Interviewer: This site on a protein-tyrosine-phosphatase from Pseudomonadota mixes greasy side chains with charged ones, right beside the end of the chain. How does a nanobody cover the first kind without cutting the second off from water?

The target is: MNTKPIKLLFLCTGNSCRSIIAEAITNHYSNEHYLAFSAGSAPIGNVHPKAIETLARHGIQCNAGRSKSWNEFESQSIDLVITVCDQAASESCPIFPGQPKKLHWSIPDPTKIEGSEIEINAAFEAVFNQLKLRIEQELLS

The starting nanobody is: QLQLVESGGGLVQAGGSMRLSCAASRNGNFLYMGWHRQAPGKQRELVAKILFDFTLFADSVKGRFTISRDNTKNTVYLQMNSLKVEDTAVYYCAAFDYDEEQRYWGQGTQVTVSS

Here is the predicted structure of the unmutated complex.
Amino acid sequence: MNTKPIKLLFLCTGNSCRSIIAEAITNHYSNEHYLAFSAGSAPIGNVHPKAIETLARHGIQCNAGRSKSWNEFESQSIDLVITVCDQAASESCPIFPGQPKKLHWSIPDPTKIEGSEIEINAAFEAVFNQLKLRIEQELLS
Amino acid sequence: QLQLVESGGGLVQAGGSMRLSCAASRNGNFLYMGWHRQAPGKQRELVAKILFDFTLFADSVKGRFTISRDNTKNTVYLQMNSLKVEDTAVYYCAAFDYDEEQRYWGQGTQVTVSS
Repeated sequence: MNTKPIKLLFLCTGNSCRSIIAEAITNHYSNEHYLAFSAGSAPIGNVHPKAIETLARHGIQCNAGRSKSWNEFESQSIDLVITVCDQAASESCPIFPGQPKKLHWSIPDPTKIEGSEIEINAAFEAVFNQLKLRIEQELLS
Repeated sequence: QLQLVESGGGLVQAGGSMRLSCAASRNGNFLYMGWHRQAPGKQRELVAKILFDFTLFADSVKGRFTISRDNTKNTVYLQMNSLKVEDTAVYYCAAFDYDEEQRYWGQGTQVTVSS
């Protein structure tokens, strides 16, 4: 019998970087235990190019395509909501069907780093590593 | 300091059943409790866990093993049915304390399935 995956929704305000990376990592390693989505309260519209580049450096394809409003998920059966930025955790998110379980991960915003290309790339790499560690320890292990 | 104490292991005939228990030494906000196993010469692998109230199983044990949790006793149970020789391993309890952001392991209990 096939067991249905646990549906995760990663939330961040813009849904262009942190939540996108979390979605991609989870779907890449989940071995069909999880099905991850991502969304934001004020979606930017496109996925950040450095999020795609960072995922690619780790052999992970970004399948998100665009940033999405969390309103697109109001009718979805979501099991677990994870906010990955502090702003999204404080915002009034919609009530999802089924009263999903909620977690919060405080992940720094790599897009706020001012500096050289090398420093910006290092910030995205650090965020990737933090998200991968949380996913591995809390979801996949 | 959290301690996880497993009990219930031992020797069992193939096709038999066994129940493992694991009790946490203190209360905690445990995101999950569950079981891993390590056979001789192999890496430790997930067997089953309860994340909130969701259960997850390795493919090799689906339909044969069940898992339950008693939050009033901070205890997780693994019911193993239709045991196979391939289930022979040291079984380790695991729990993740969300407030400490830390995973803890038990000492392990041997399960040996004889043919």

Designer: We can compare mutants with the parent sequence, meaning the best design so far. All structures and binding effects here are computed estimates that only experiments could confirm. Numbering runs sequentially along each chain and follows no antibody scheme.

Interviewer: What does p.Arg103Leu do?

Designer: Binder Arg103, in CDR3, hydrogen-bonds to the target's terminal Ser141. The mutant ranks far higher and becomes the parent sequence. Leucine only grazes Ser141, but binder His36 now rests against that serine, and binder Tyr32 trades its hydrogen bond to it for packing. Removing a long, charged side chain may let the target's tail settle more comfortably.

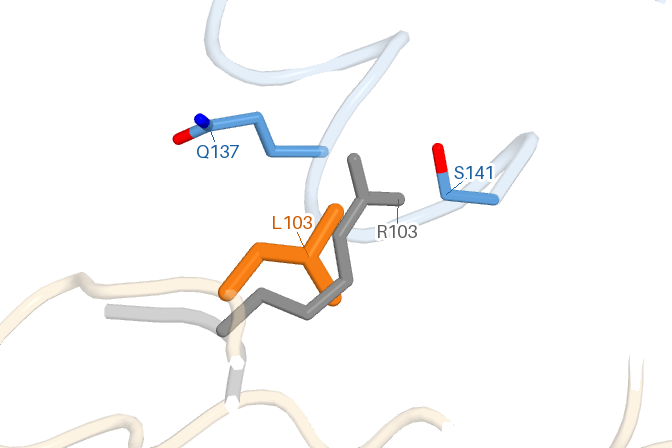
The p.Arg103Leu site is shown with the old side chain in gray, the new one in orange, and target Gln137 and Ser141 in blue. The close-ups each come from a single predicted structure, whose polar contacts are dashed; a bond that most other predictions lack is treated as absent in the text.

Interviewer: And p.Tyr98Trp with p.Glu101Ser, both in CDR3?

Designer: Tyr98 lies against target Leu103 and hydrogen-bonds to the backbone of target His104, while Glu101 forms a salt bridge with target Arg134. The pair scores far below the parent sequence. No reliable binding arrangement emerges, so there are no new contacts to read. The missing charge or the larger ring could be responsible, and this mutant cannot separate them.

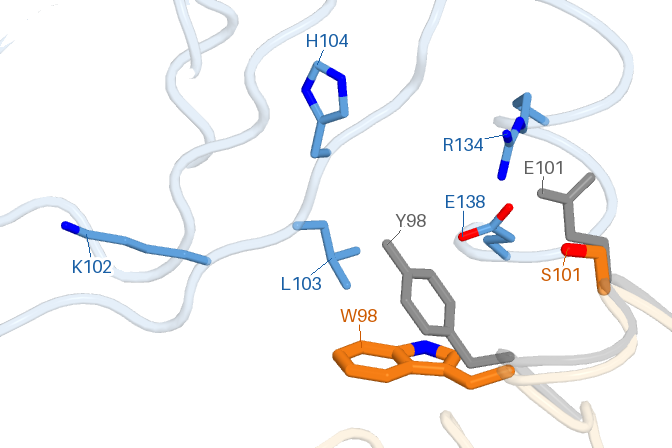
The p.Tyr98Trp and p.Glu101Ser mutant is laid onto the earlier design's pose, near target Leu103, His104 and Arg134.

Interviewer: How about p.Tyr32Thr together with p.Phe57Ser?

Designer: Tyr32, in CDR1, hydrogen-bonds to the backbone of target Gln137 and nestles against Gln137, Glu138 and Ser141. Phe57, in CDR2, just brushes target His33. The combination is predicted to be severely damaging. Thr32 bonds to the backbone of target Glu138 instead, and Ser57 has no lasting contact. Binder Glu101 and Leu103 gain some packing, evidently too little to compensate. Losing the tyrosine ring is a plausible cause, though either mutation could contribute.

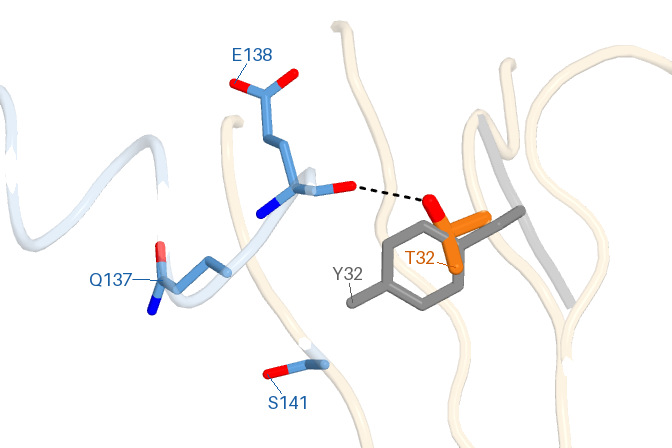
The p.Tyr32Thr mutation appears beside target Gln137, Glu138 and Ser141.

Interviewer: What happens with p.Tyr32His alone?

Designer: It replaces that same tyrosine against the target's last helix and tail. This mutant ranks higher and is carried forward. Histidine keeps the backbone hydrogen bond to target Gln137 and the packing against Glu138 and Ser141, while binder Leu103 now settles onto Ser141 too. A smaller polar ring probably does the same job with less crowding.

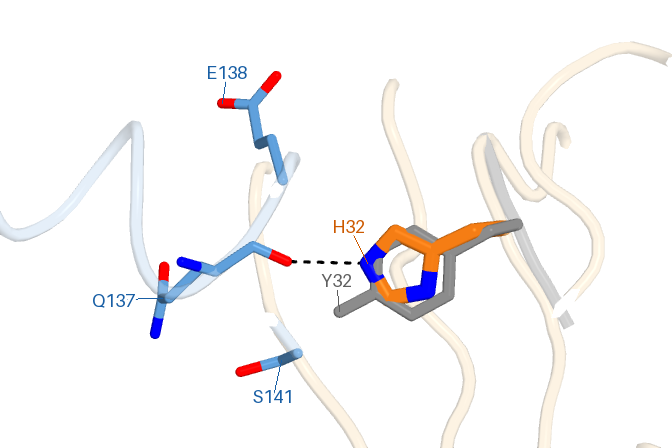
Target Gln137, Glu138 and Ser141 are drawn around p.Tyr32His.

Interviewer: In CDR2, how does p.Phe54Lys fare?

Designer: Phe54 sits against target Ile6, Asp79 and Lys101. Lysine there scores far below the parent sequence. It still reaches Ile6 and Asp79, even forming a salt bridge with the aspartate, but loses the contact with Lys101. The ion pair may not repay the loss of a broad nonpolar face, especially with a like charge nearby.

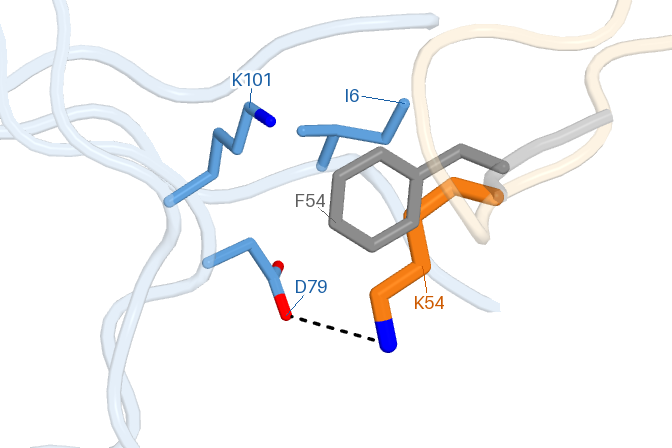
The p.Phe54Lys mutation is shown with target Ile6, Asp79 and Lys101.

Interviewer: And p.Leu56Ile, in the same loop?

Designer: Leu56 touches target Ile6, His33 and Tyr34. The mutation is predicted to be tolerated, with essentially no change, so the parent sequence keeps leucine. Isoleucine meets the same residues, which suggests that this patch accepts either branching pattern.

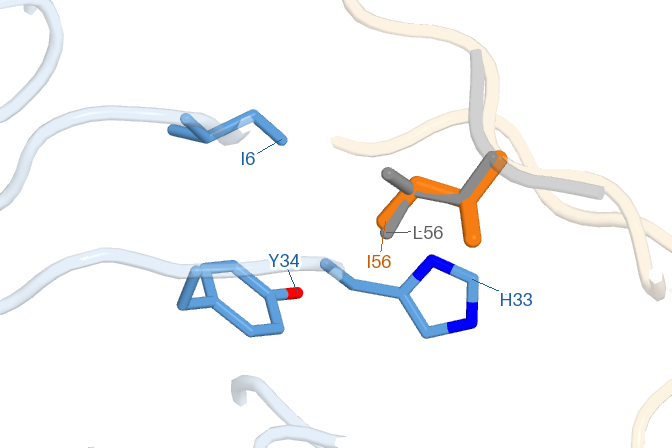
Target Ile6, His33 and Tyr34 are shown beside p.Leu56Ile.

Interviewer: What about p.Tyr98Trp by itself?

Designer: In the current parent sequence, Tyr98 leans on target Leu103. The mutant ranks about level and is not kept. Tryptophan makes the same contact, so its extra bulk seems to add little. This points to p.Glu101Ser, and the lost salt bridge, as the likelier problem in the earlier pair, although the parent sequence has since changed and that mutation is not isolated.

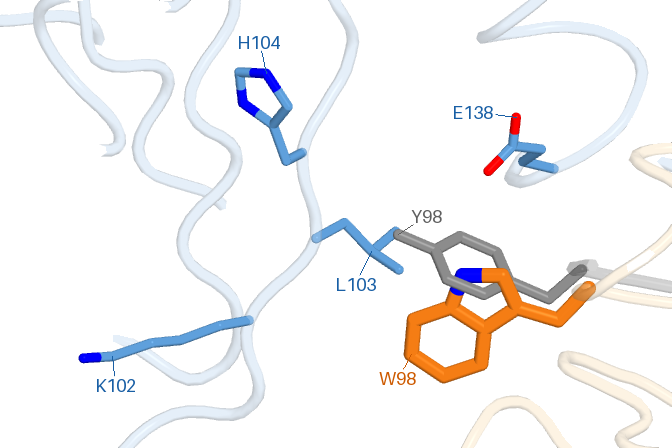
The p.Tyr98Trp site appears with target Lys102, Leu103, His104 and Glu138.

Interviewer: What does p.Leu31Met do in CDR1?

Designer: Leu31 contacts target Leu103 and Glu138. Methionine ranks lower. It keeps both partners, but binder Phe54 loses touch with target Lys101. The longer, more flexible side chain may shift the fit of the neighboring loop.

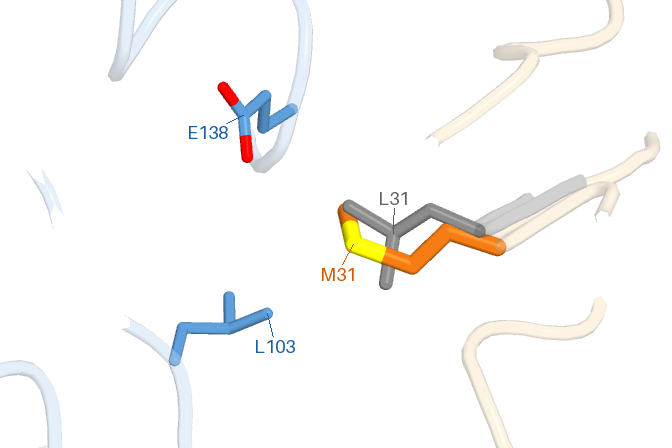
Target Leu103 and Glu138 are drawn next to p.Leu31Met.

Interviewer: And p.Leu51Ile in CDR2?

Designer: Leu51 rests on target Tyr34. This mutation is predicted to be strongly damaging. Isoleucine only skims target Ile6, Tyr34, Glu138 and Leu139, and a new hydrogen bond from binder Lys62 to target Thr3 does not make up for it. The two side chains are similarly greasy, so shape is the likely issue: branching next to the backbone may prevent a close fit.

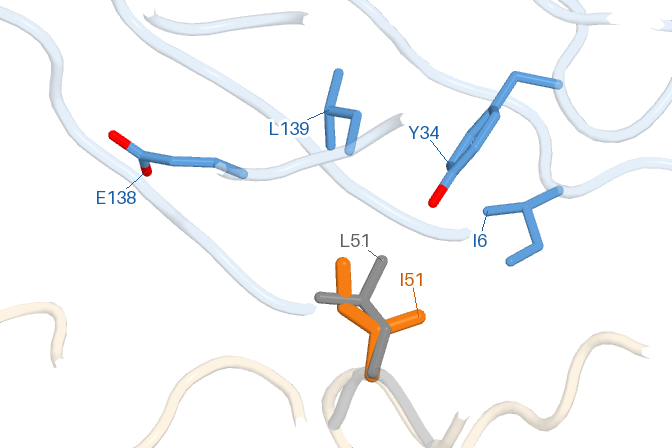
The p.Leu51Ile mutation is shown among target Ile6, Tyr34, Glu138 and Leu139.

Interviewer: How does p.His32Gly compare?

Designer: His32 bonds to the backbone of target Gln137 and lies against Glu138 and Ser141. Glycine scores below the parent sequence. It makes no stable contact, and the losses spread. Binder Leu31 leaves target Glu138, binder Leu51 leaves target Tyr34, and binder Lys49 loses its bond to the backbone of target Leu139. The ring seems to help hold its neighbors in position.

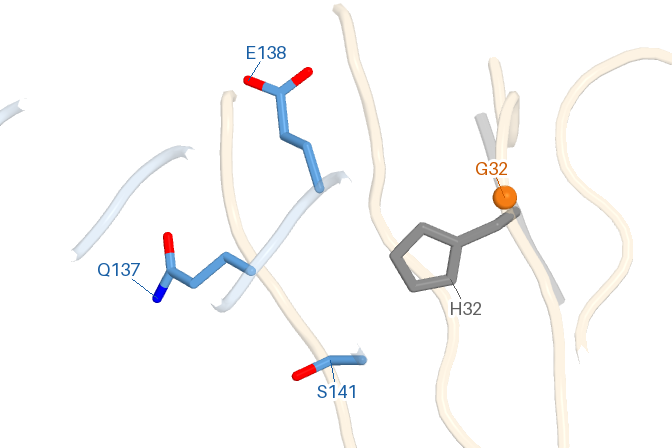
The p.His32Gly site is drawn with target Gln137, Glu138 and Ser141.

Interviewer: What about p.Phe54Ile?

Designer: The phenylalanine spans target Ile6, Asp79 and Lys101. The mutant ranks lower. Isoleucine retains only Ile6, and binder Leu56 loses its contact with target His33. Being hydrophobic is apparently not enough here without the reach of a flat ring.

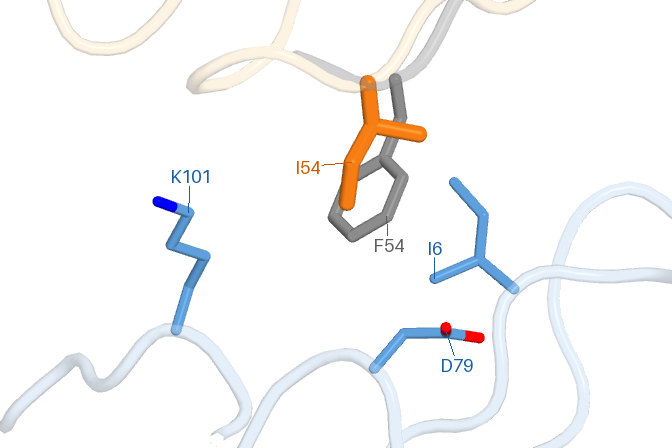
Target Ile6, Asp79 and Lys101 appear around p.Phe54Ile.

Interviewer: And p.Phe52Leu combined with p.Leu56Ile?

Designer: Phe52, also in CDR2, covers target Leu80, Lys101 and Leu103, and Leu56 touches target Ile6, His33 and Tyr34. The pair scores about even with the parent sequence, which stays as it is. Leu52 keeps only Lys101, Ile56 keeps its position's partners, and binder Leu51 moves from target Tyr34 to Leu139. The contacts do not explain why the reduced packing costs so little.

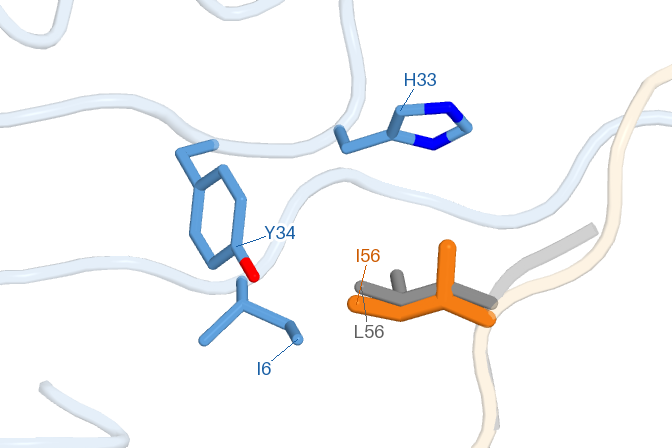
The p.Leu56Ile half of the pair is shown with target Ile6, His33 and Tyr34.

Interviewer: What is the effect of p.Phe54Tyr?

Designer: It adds a hydroxyl to the ring lying against target Ile6, Asp79 and Lys101. That is predicted to be highly damaging. Tyrosine still touches Ile6 and Asp79 and gains a hydrogen bond to the aspartate, but loses Lys101, as lysine and isoleucine do. Both polar replacements fare worse than isoleucine, which suggests that drawing a polar group out of water here costs more than bonding to Asp79 returns.

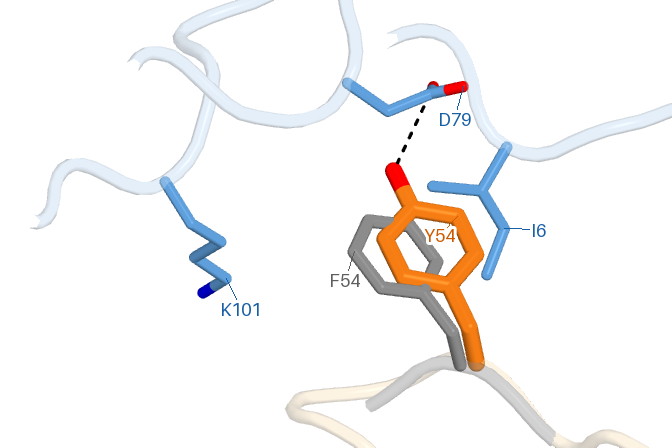
The p.Phe54Tyr mutation is drawn beside target Ile6, Asp79 and Lys101.

Interviewer: How about p.Leu51Arg?

Designer: This replaces the leucine resting on target Tyr34. The mutant ranks far lower, and its placement on the target is too uncertain to describe. A long, charged side chain probably cannot fit a largely nonpolar spot where even isoleucine sits poorly.

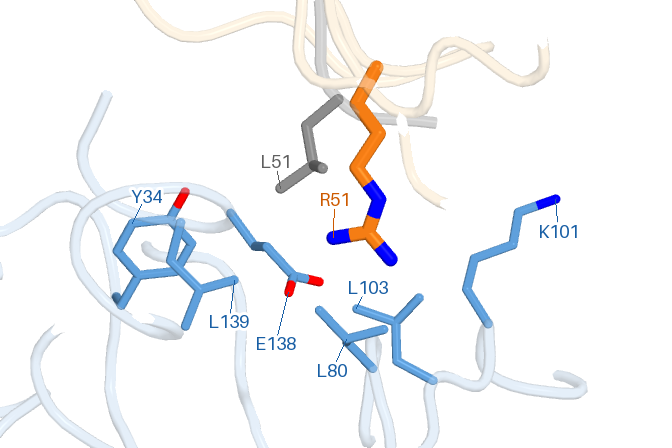
The p.Leu51Arg mutant is laid onto the earlier design's pose, near target Tyr34, Leu80, Glu138 and Leu139.

Interviewer: And p.Leu56Ile with p.Tyr98Arg?

Designer: Leu56 meets target Ile6, His33 and Tyr34, while Tyr98 leans on target Leu103. This mutant scores above the parent sequence, and both mutations are kept. Ile56 holds the same contacts, and Arg98 makes only glancing contact with target Lys102 and Leu103. Since p.Leu56Ile alone is neutral, the arginine probably supplies the gain, at least in this pairing. Its contacts do not show why.

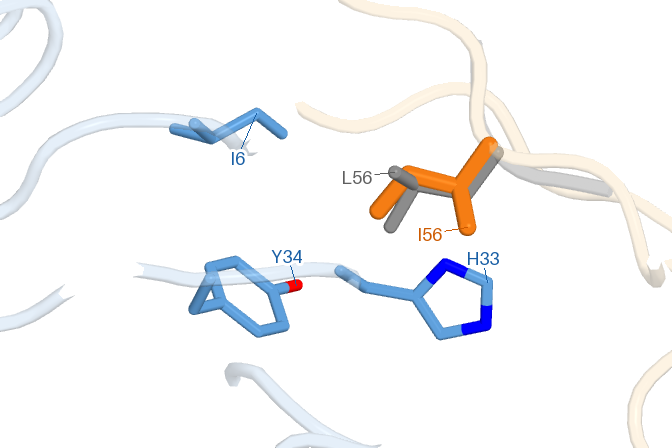
The p.Leu56Ile mutation of this pair appears with target Ile6, His33 and Tyr34.

Interviewer: Which design ranks highest overall?

Designer: That one, carrying p.Tyr32His, p.Leu56Ile, p.Tyr98Arg and p.Arg103Leu. It scores far above the start, and its interface is predicted with confidence.

Its sequence is: QLQLVESGGGLVQAGGSMRLSCAASRNGNFLHMGWHRQAPGKQRELVAKILFDFTIFADSVKGRFTISRDNTKNTVYLQMNSLKVEDTAVYYCAAFDRDEEQLYWGQGTQVTVSS

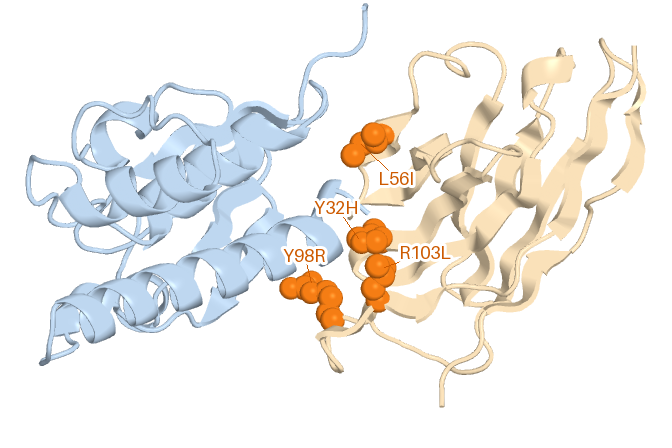
The whole final complex is shown with the target in pale blue, the binder in pale orange, and the side chains that differ from the start as orange spheres.

Interviewer: So what does this target want from a binder?

Designer: The predictions favor closely fitted nonpolar side chains in CDR2: leucine at 51 against target Tyr34, and phenylalanine at 54 across target Ile6, Asp79 and Lys101. Binder position 56 takes leucine or isoleucine, and 52 tolerates leucine alongside Ile56.

Near the target's last helix and tail, they favor leucine at binder positions 31 and 103, and a compact hydrogen-bonding ring, histidine, at 32. Binder Glu101 is probably worth keeping for its salt bridge to target Arg134, whereas position 98 needs no aromatic ring and does well as arginine. Binder Lys49 and Phe96 also contact this end of the target, though no mutant tests them.

The predictions argue against polar groups or a smaller side chain at 54, charge or branching near the backbone at 51, methionine at 31, and removing the ring at 32. On this surface, a new hydrogen bond or salt bridge is not expected to make up for lost fit.